Tuning a minibinder against a ribonuclease P protein

The target was the protein component of ribonuclease P from Thermodesulforhabdus norvegica, part of the enzyme that trims precursor tRNAs. Its binding site spanned a helical surface, neighbouring strands and loops.

Target sequence: MDKAISEKRQYRFRPYERLRRRSEFELVRKEGSRFKGKTFILNYMESGNSFHRLGIIVPGKYYRKAVQRNRIKRCVREWFRTHKHDLKTPGKDLVVVALPGRQDFSCKSVMKELSDLCRRAGLMNWEG

Starting minibinder, 83 residues: DEEEEEKFEKYKRYVKYRLKYLRERVEGFPEPRRSILYKMLDSIEKKLDESRPKSKEEAEKFEQSIAKQLDKLMELIDEEEEQ

The predicted pose of the binder on its target:
């Protein structure tokens, strides 16, 4: 296996990196650290692993159309897939909750806000 | 101090909660794999129960040690479920 294939696998969003149980979502939101941005709330806890995990909540009461909810989730997953190695260790369980607000967004703006939230939380270094 | 102690207790509670669900996944595995994985789960839980770090640095080292063990455990569980 060459180096290019190994690097591509490192940027996948793996099943074990997903928060799967409602109770995990609830615990991270209840007891984790919380940082609020314009479009998202970031909650996090130490994962207990060396790798990071992600859970995403896009409330139907704020985002009525399924295509809209799925697009937001896709952007957040893409951010995680491409930026997870920039997060500080040990691993974090991240729960990203979409807030009501503007409906016209780009994945670029989503990813920028998520990175900014992580920097504010002390989870990412900034290139100062 | 009190903030660091509370943070560590939340960490332990969360990881123990995750261990509970990993036990549920392992329950249906065939022997001898189930027993081997149960021993690994028991070892991690015992370490969590007994841990009393006296500084932020001790807590971080403990968390890193647990992370290595939990990573290996989850890898083995995932491999078994793929069969």
């Amino acid at each position: 296996m060459d180096k290019a294939i190994s690097e591509k696998r490192q940027y996948r969003f793996r099943p074990y990196e997903r928060l799967r149980r409602r109770s995990e979502f609830e615990l991270v939101r209840k007891e984790g650290s919380r940082f609020k941005g314009k479009t998202f709330i970031l909650n996090y806890m130490e994962s207990g692993n060396s790798f990071h995990r992600l859970g995403i909540i896009v409330p139907g009461k704020y985002y009525r159309k399924a295509v809209q909810r799925n697009r937001i989730k896709r952007c957040v997953r893409e951010w995680f897939r491409t930026h997870k190695h920039d997060l500080k260790t040990p691993g974090k369980d991240l729960v990203v909750v979409a807030l009501p607000g503007r409906q016209d967004f780009s994945c670029k703006s989503v990813m920028k806000e998520l990175s900014d939230l992580c920097r504010r939380a002390g989870l990412m270094n900034w290139e100062g | 101090d009190e903030e660091e102690e509370e943070k560590f207790e939340k960490y332990k509670r969360y990881v123990k909660y995750r261990l509970k669900y990993l036990r549920e996944r392992v329950e249906g595995f065939p022997e001898p794999r189930r027993s081997i994985l149960y021993k690994m789960l028991d070892s991690i839980e015992k370490k969590l129960d007994e841990s009393r770090p006296k500084s932020k640095e001790e807590a971080e080292k403990f968390e890193q040690s647990i992370a290595k063990q939990l990573d290996k455990l989850m890898e083995l569980i995932d491999e078994e479920e793929e069969q």

All structures and binding effects described here were computed, not measured. In the starting model, the binder's first helix lay against the target's helical residues S23, E24, L27, V28 and E31, while its third helix met the target loop from G48 to F51. Each candidate was built on the best design so far, called the baseline, and compared with it.

The first candidate, carrying R33A and A67I, was predicted to perform worse against the target than the baseline. Binder position 33 had no lasting contact in either form. I67 kept the alanine's contacts with target N49 and S50 and reached P90, but binder D71 stopped resting against target F51. The extra bulk may have shifted the helix, although neither replacement was tested alone.

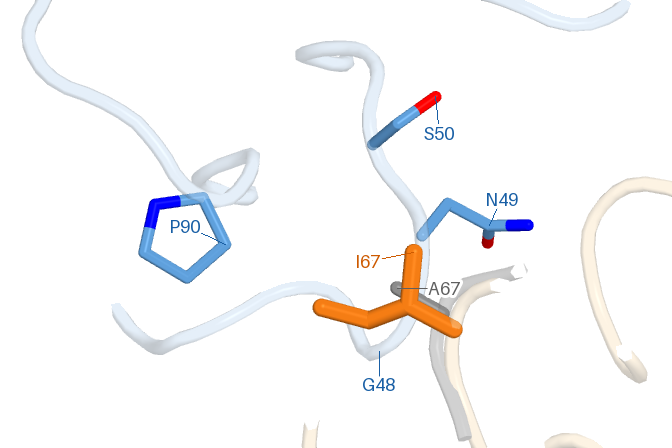
A67I is shown with the old side chain in gray, the new one in orange and target G48, N49, S50 and P90 in blue. Only one of the repeated predictions is pictured each time, with dashes for its possible hydrogen bonds; the text follows the consensus of the predictions, so the two can differ.

The pair R13D and Y17F was classed as neutral for predicted affinity. D13 gave up the arginine's salt bridge to target E31. F17 lost the tyrosine's hydrogen bond to target S23, but still lay against S23 and L27 and added E24. Neither polar link therefore seemed essential, and the baseline was kept.

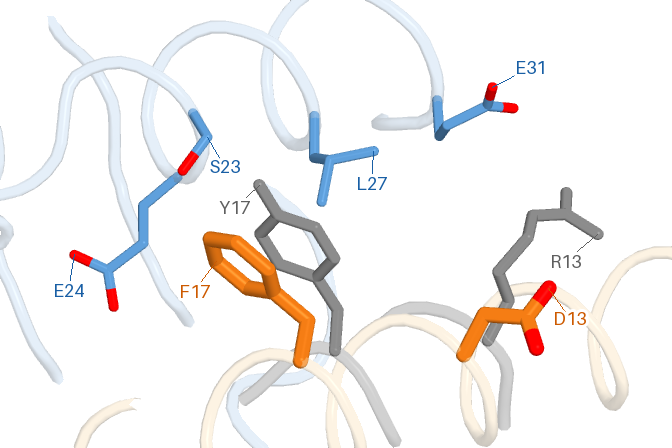
Y17F and R13D are shown with target S23, E24, L27 and E31.

Next to the baseline, the candidate with Y11N and D71Q was predicted to bind far worse. Binder Y11 had touched target E46, while D71 had hydrogen-bonded to target N49 and S50 and leaned on F51. The candidate could not be placed reliably on the target, so its contacts offered no explanation.

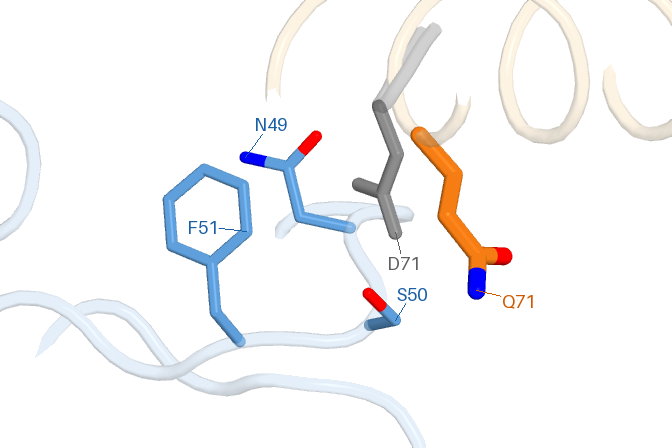
D71Q is shown beside target N49, S50 and F51.

D71F on its own greatly weakened predicted binding, and no dependable binding geometry emerged. The aspartate had accepted hydrogen bonds from the target loop, including the backbone of S50. A phenyl ring cannot do that and needs more room, so lost bonding, crowding or both were plausible causes.

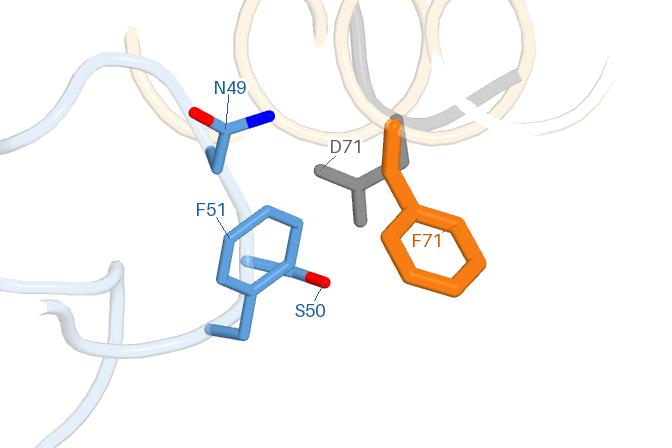
D71F is overlaid on the baseline pose near target N49, S50 and F51.

With Y17H swapped in, the binder was expected to bind much like the baseline, which stayed in place. Histidine reproduced the tyrosine's hydrogen bond to target S23 and its packing against S23 and L27. The smaller ring apparently did the same job.

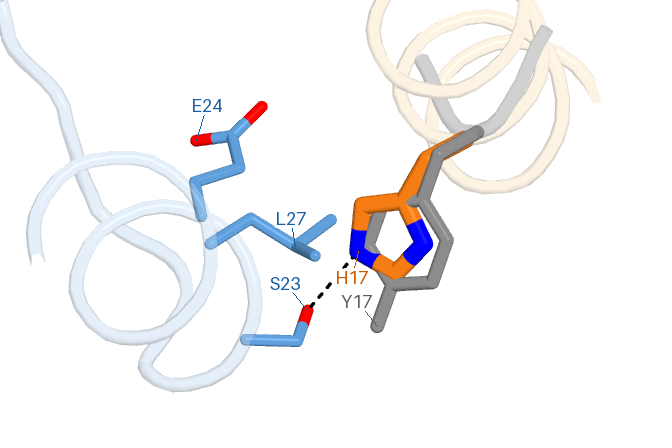
Y17H is shown against target S23, E24 and L27.

Carrying I66R and D71T, the modelled complex appeared far less stable than the baseline. Binder I66 had only grazed target G48, whereas D71 had been bonded into the loop. The new arrangement was uncertain. Threonine may have been a poor substitute for the carboxylate, but the long, charged arginine could also have contributed.

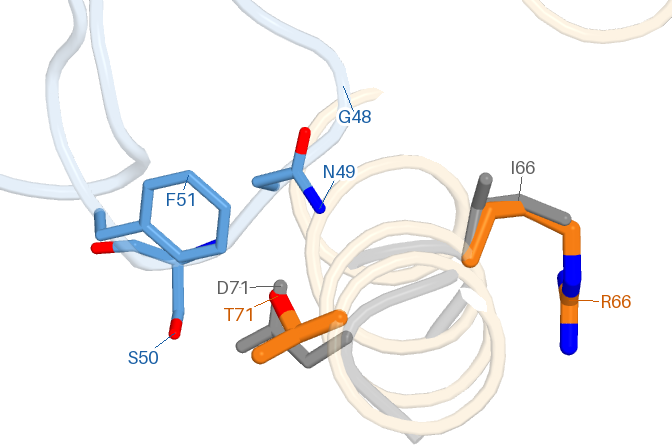
D71T and I66R are overlaid on the baseline pose beside target G48, N49, S50 and F51.

Against the target, the form with I66F and A67V was predicted to perform far worse than the baseline, with no trustworthy placement. Both replacements added bulk where the binder had approached target G48, N49 and S50. Crowding was a reasonable inference, though it could not be assigned to either one.

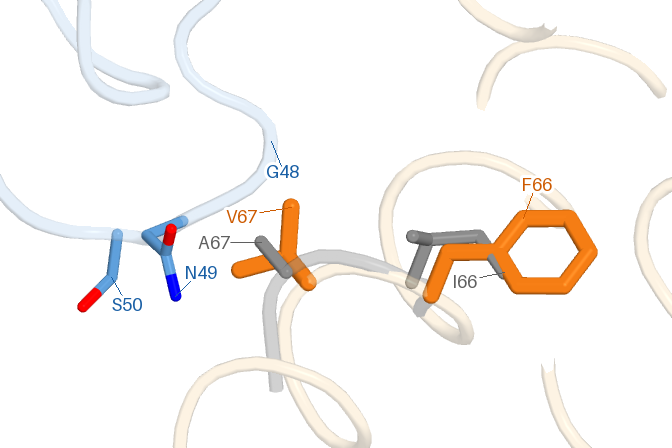
A67V and I66F are shown near target G48, N49 and S50.

The combination of Y17I and M74H was classed as sharply reducing predicted affinity. Binder Y17 had covered target S23 and L27, and M74 had rested on target F51. The new contacts could not be established. Isoleucine branches close to the backbone and histidine is more polar than methionine, so either might have fitted badly.

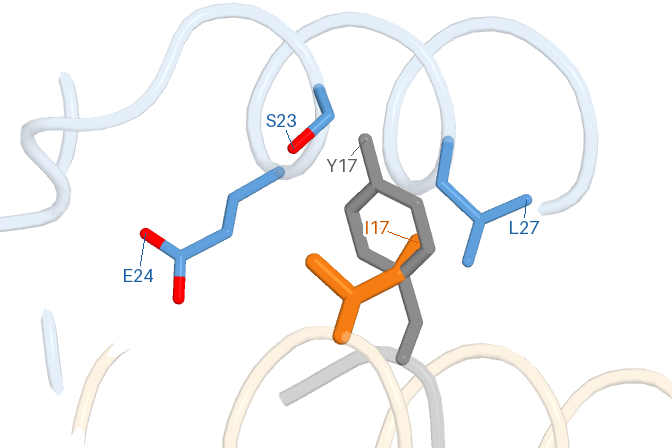
Y17I is shown with target S23, E24 and L27.

Compared with the baseline, the R18L candidate was expected to bind far worse. The arginine had formed a salt bridge with target E24 and hydrogen bonds to N49 and the S47 backbone, despite the nearby positive charge of target R53. Leucine can supply none of these links, which probably explained why no convincing complex was found.

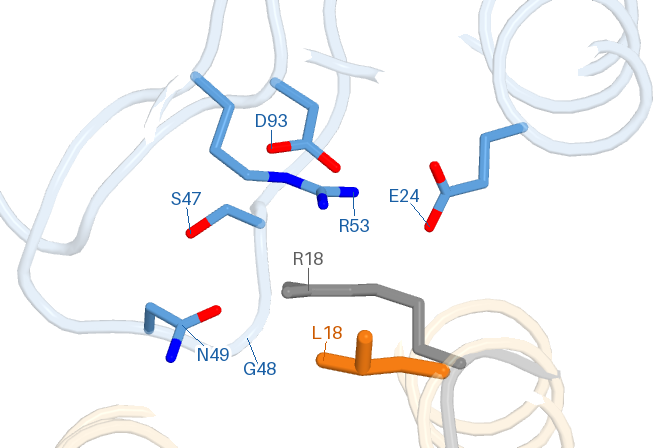
R18L is overlaid on the baseline pose among target E24, S47, N49 and R53.

Together, Y14L and Y21L weakened computed binding severely and left the binder's position unresolved. Binder Y14 had nestled among target L27, V28, M45 and D93, hydrogen-bonding to D93, while binder Y21 had lain along target R21. Losing the more embedded Y14 seemed the likelier cause, but the pair did not isolate it.

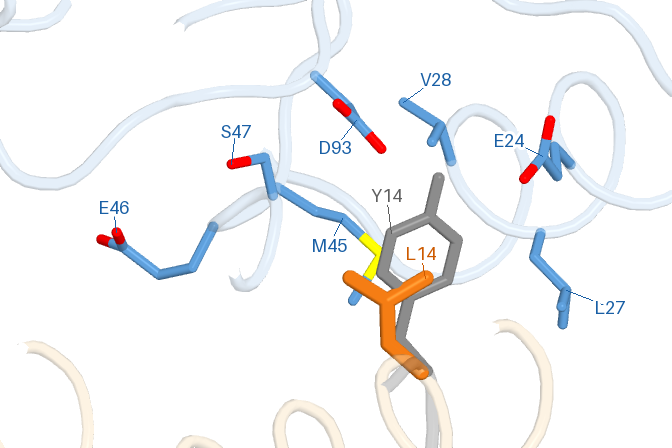
Y14L is overlaid on the baseline pose among target L27, V28, M45 and D93.

Swapping in R13E and Y14I gave a weaker predicted binder, again without a reliable geometry. R13E replaced the salt-bridge partner of target E31 with a like charge, and Y14I removed the aromatic ring and its hydroxyl. Since an acid at position 13 had been tolerated earlier, suspicion fell mainly on Y14I.

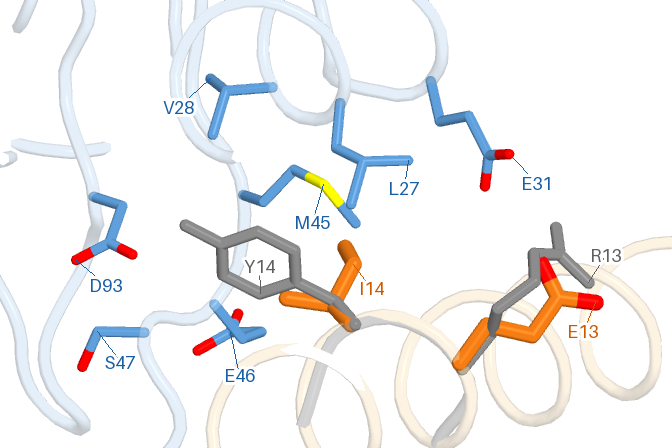
Y14I and R13E are overlaid on the baseline pose near target L27, V28, E31, M45 and D93.

With A67Q alone, the modelled complex appeared far less stable than the baseline. Alanine had fitted against target N49 and S50, and glutamine's contacts could not be determined. Every larger residue tried here had accompanied a decline, suggesting that the loop left little room beyond a methyl group.

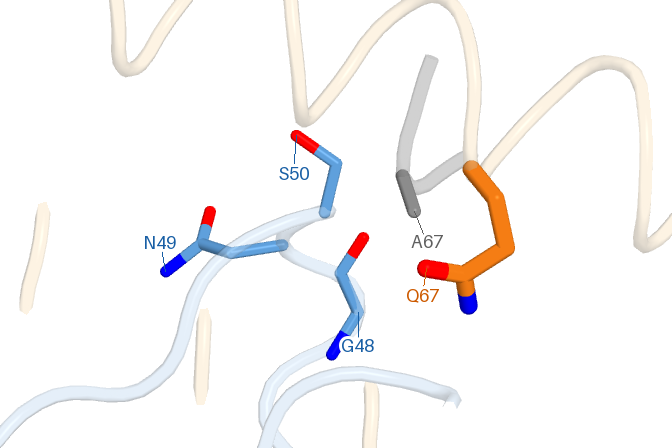
A67Q is shown beside target G48, N49 and S50.

The E63K form was predicted to perform far better against the target than the baseline. Binder E63 had held a negative charge close to target E46. Lysine instead packed against E46 and formed a salt bridge with it, apparently turning repulsion into attraction. Although binder E60 now lay near that same target acid, this candidate became the baseline.

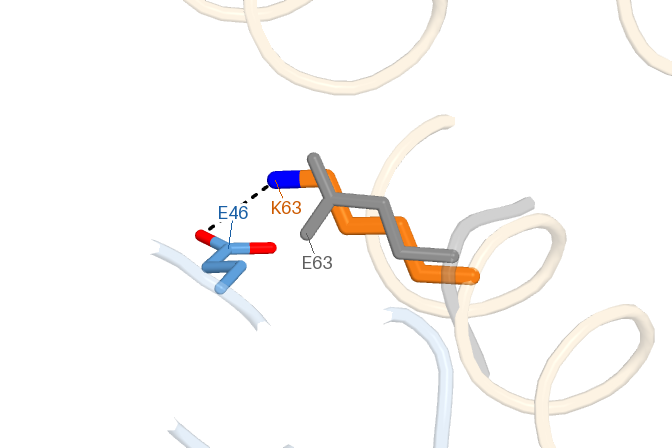
E63K is shown with target E46.

Adding Y21N and L70M was classed as enhancing predicted affinity, and both were carried forward. Binder N21 kept contact with target R21 and gained a hydrogen bond to it. M70 rested on target G48, where leucine had touched both G48 and N49. Either the new polar bond or methionine's flexibility could have helped.

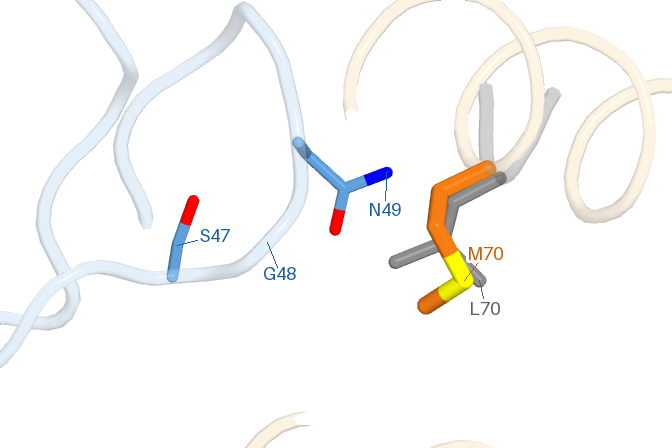
L70M is shown beside target S47, G48 and N49.

Next to this updated baseline, the R25E candidate was predicted to bind worse and was set aside. Binder R25 had sat near the like charge of target R20, but glutamate only brushed target R21 and formed no salt bridge. Reversing a charge was evidently not enough, and the contacts did not explain the loss.

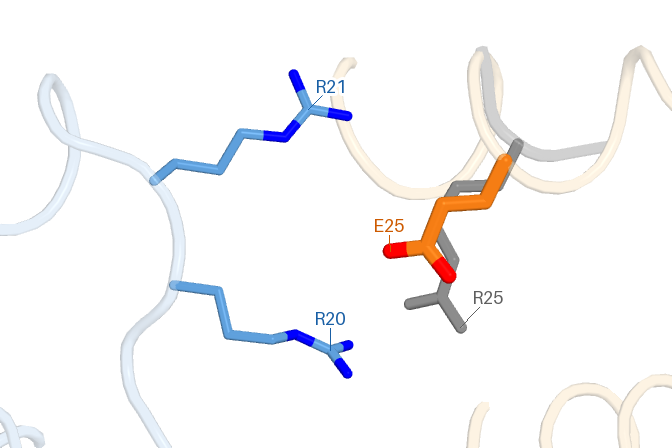
R25E is shown near target R20 and R21.

The joint effect of Y17L and M74V was to strengthen modelled binding, and both entered the baseline. L17 traded the hydrogen bond to target S23 for packing across S23, E24 and L27, while V74 kept contact with target F51. Binder K10 now touched target E31, and Y14 gained packing with target E24 and a hydrogen bond to R53. Meanwhile, binder N21 lost its hydrogen bond to target R21, and A67 left target S50. The smaller hydrophobic side chains may have let the helices settle more favorably, though their separate contributions were unknown.

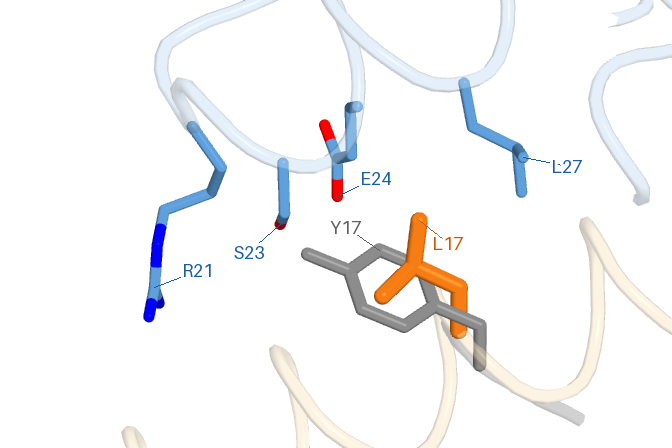
Y17L is shown with target R21, S23, E24 and L27.

With D71N and D78A swapped in, the binder was expected to bind about as well as the baseline, so neither was adopted. N71 preserved the hydrogen bonds to target N49 and S50 and the contact with F51, suggesting that shape and hydrogen bonding mattered more here than charge. A78 lost a marginal contact with target Y16, and binder Y14 lost its bond to target R53.

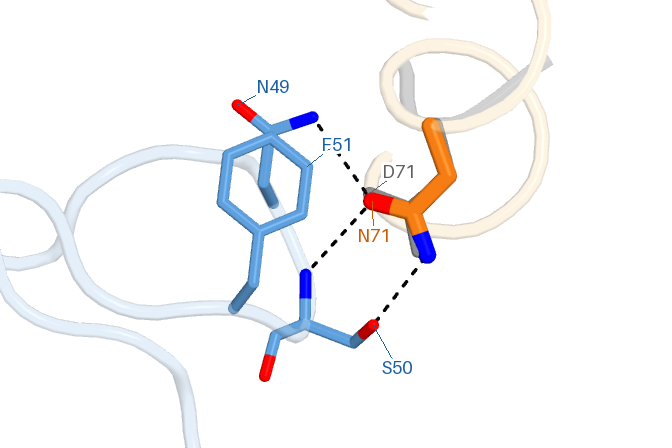
D71N is shown beside target N49, S50 and F51.

Carrying K68A and I77V, the computed complex appeared about as stable as the baseline, which was retained. Neither position engaged the target consistently before or after replacement. The bond from binder Y14 to target R53 disappeared again at no evident cost.

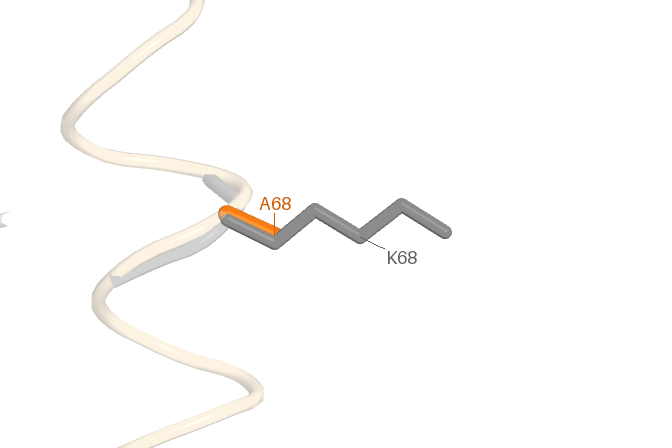
K68A is shown with no target residue close enough to draw.

The best design overall combined Y17L, Y21N, E63K, L70M and M74V, and was predicted to bind far better than the starting design, with a confidently modelled interface.

Final sequence: DEEEEEKFEKYKRYVKLRLKNLRERVEGFPEPRRSILYKMLDSIEKKLDESRPKSKEEAEKFKQSIAKQMDKLVELIDEEEEQ

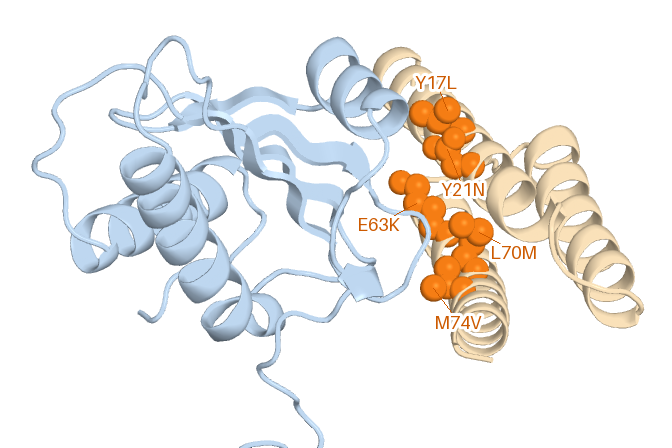
The final complex is shown with the target in pale blue, the binder in pale orange and the changed side chains as orange spheres.

On the binder's first helix, the predictions favored a tyrosine at 14 to cover target L27, V28 and M45 and bond to D93, and an arginine at 18 to reach target S47 and N49. Position 17 accepted several rings or leucine. Asparagine suited position 21, where it ended up touching target R21 and hydrogen-bonding to target S23 and E24. Binder R13 and E24 kept salt bridges to target E31 and R21, respectively, though the former seemed dispensable and the latter was untested.

On the third helix, the clearest predicted gain came from a lysine at 63 facing target E46. The target loop favored a small alanine at 67, aspartate or asparagine at 71, and hydrophobic side chains at 70 and 74 against G48 and F51. The predictions argued against an acid at 63 or 25, added bulk around 66 and 67, aliphatic replacements at 14 or 18, and side chains at 71 that departed from aspartate's shape and hydrogen bonding.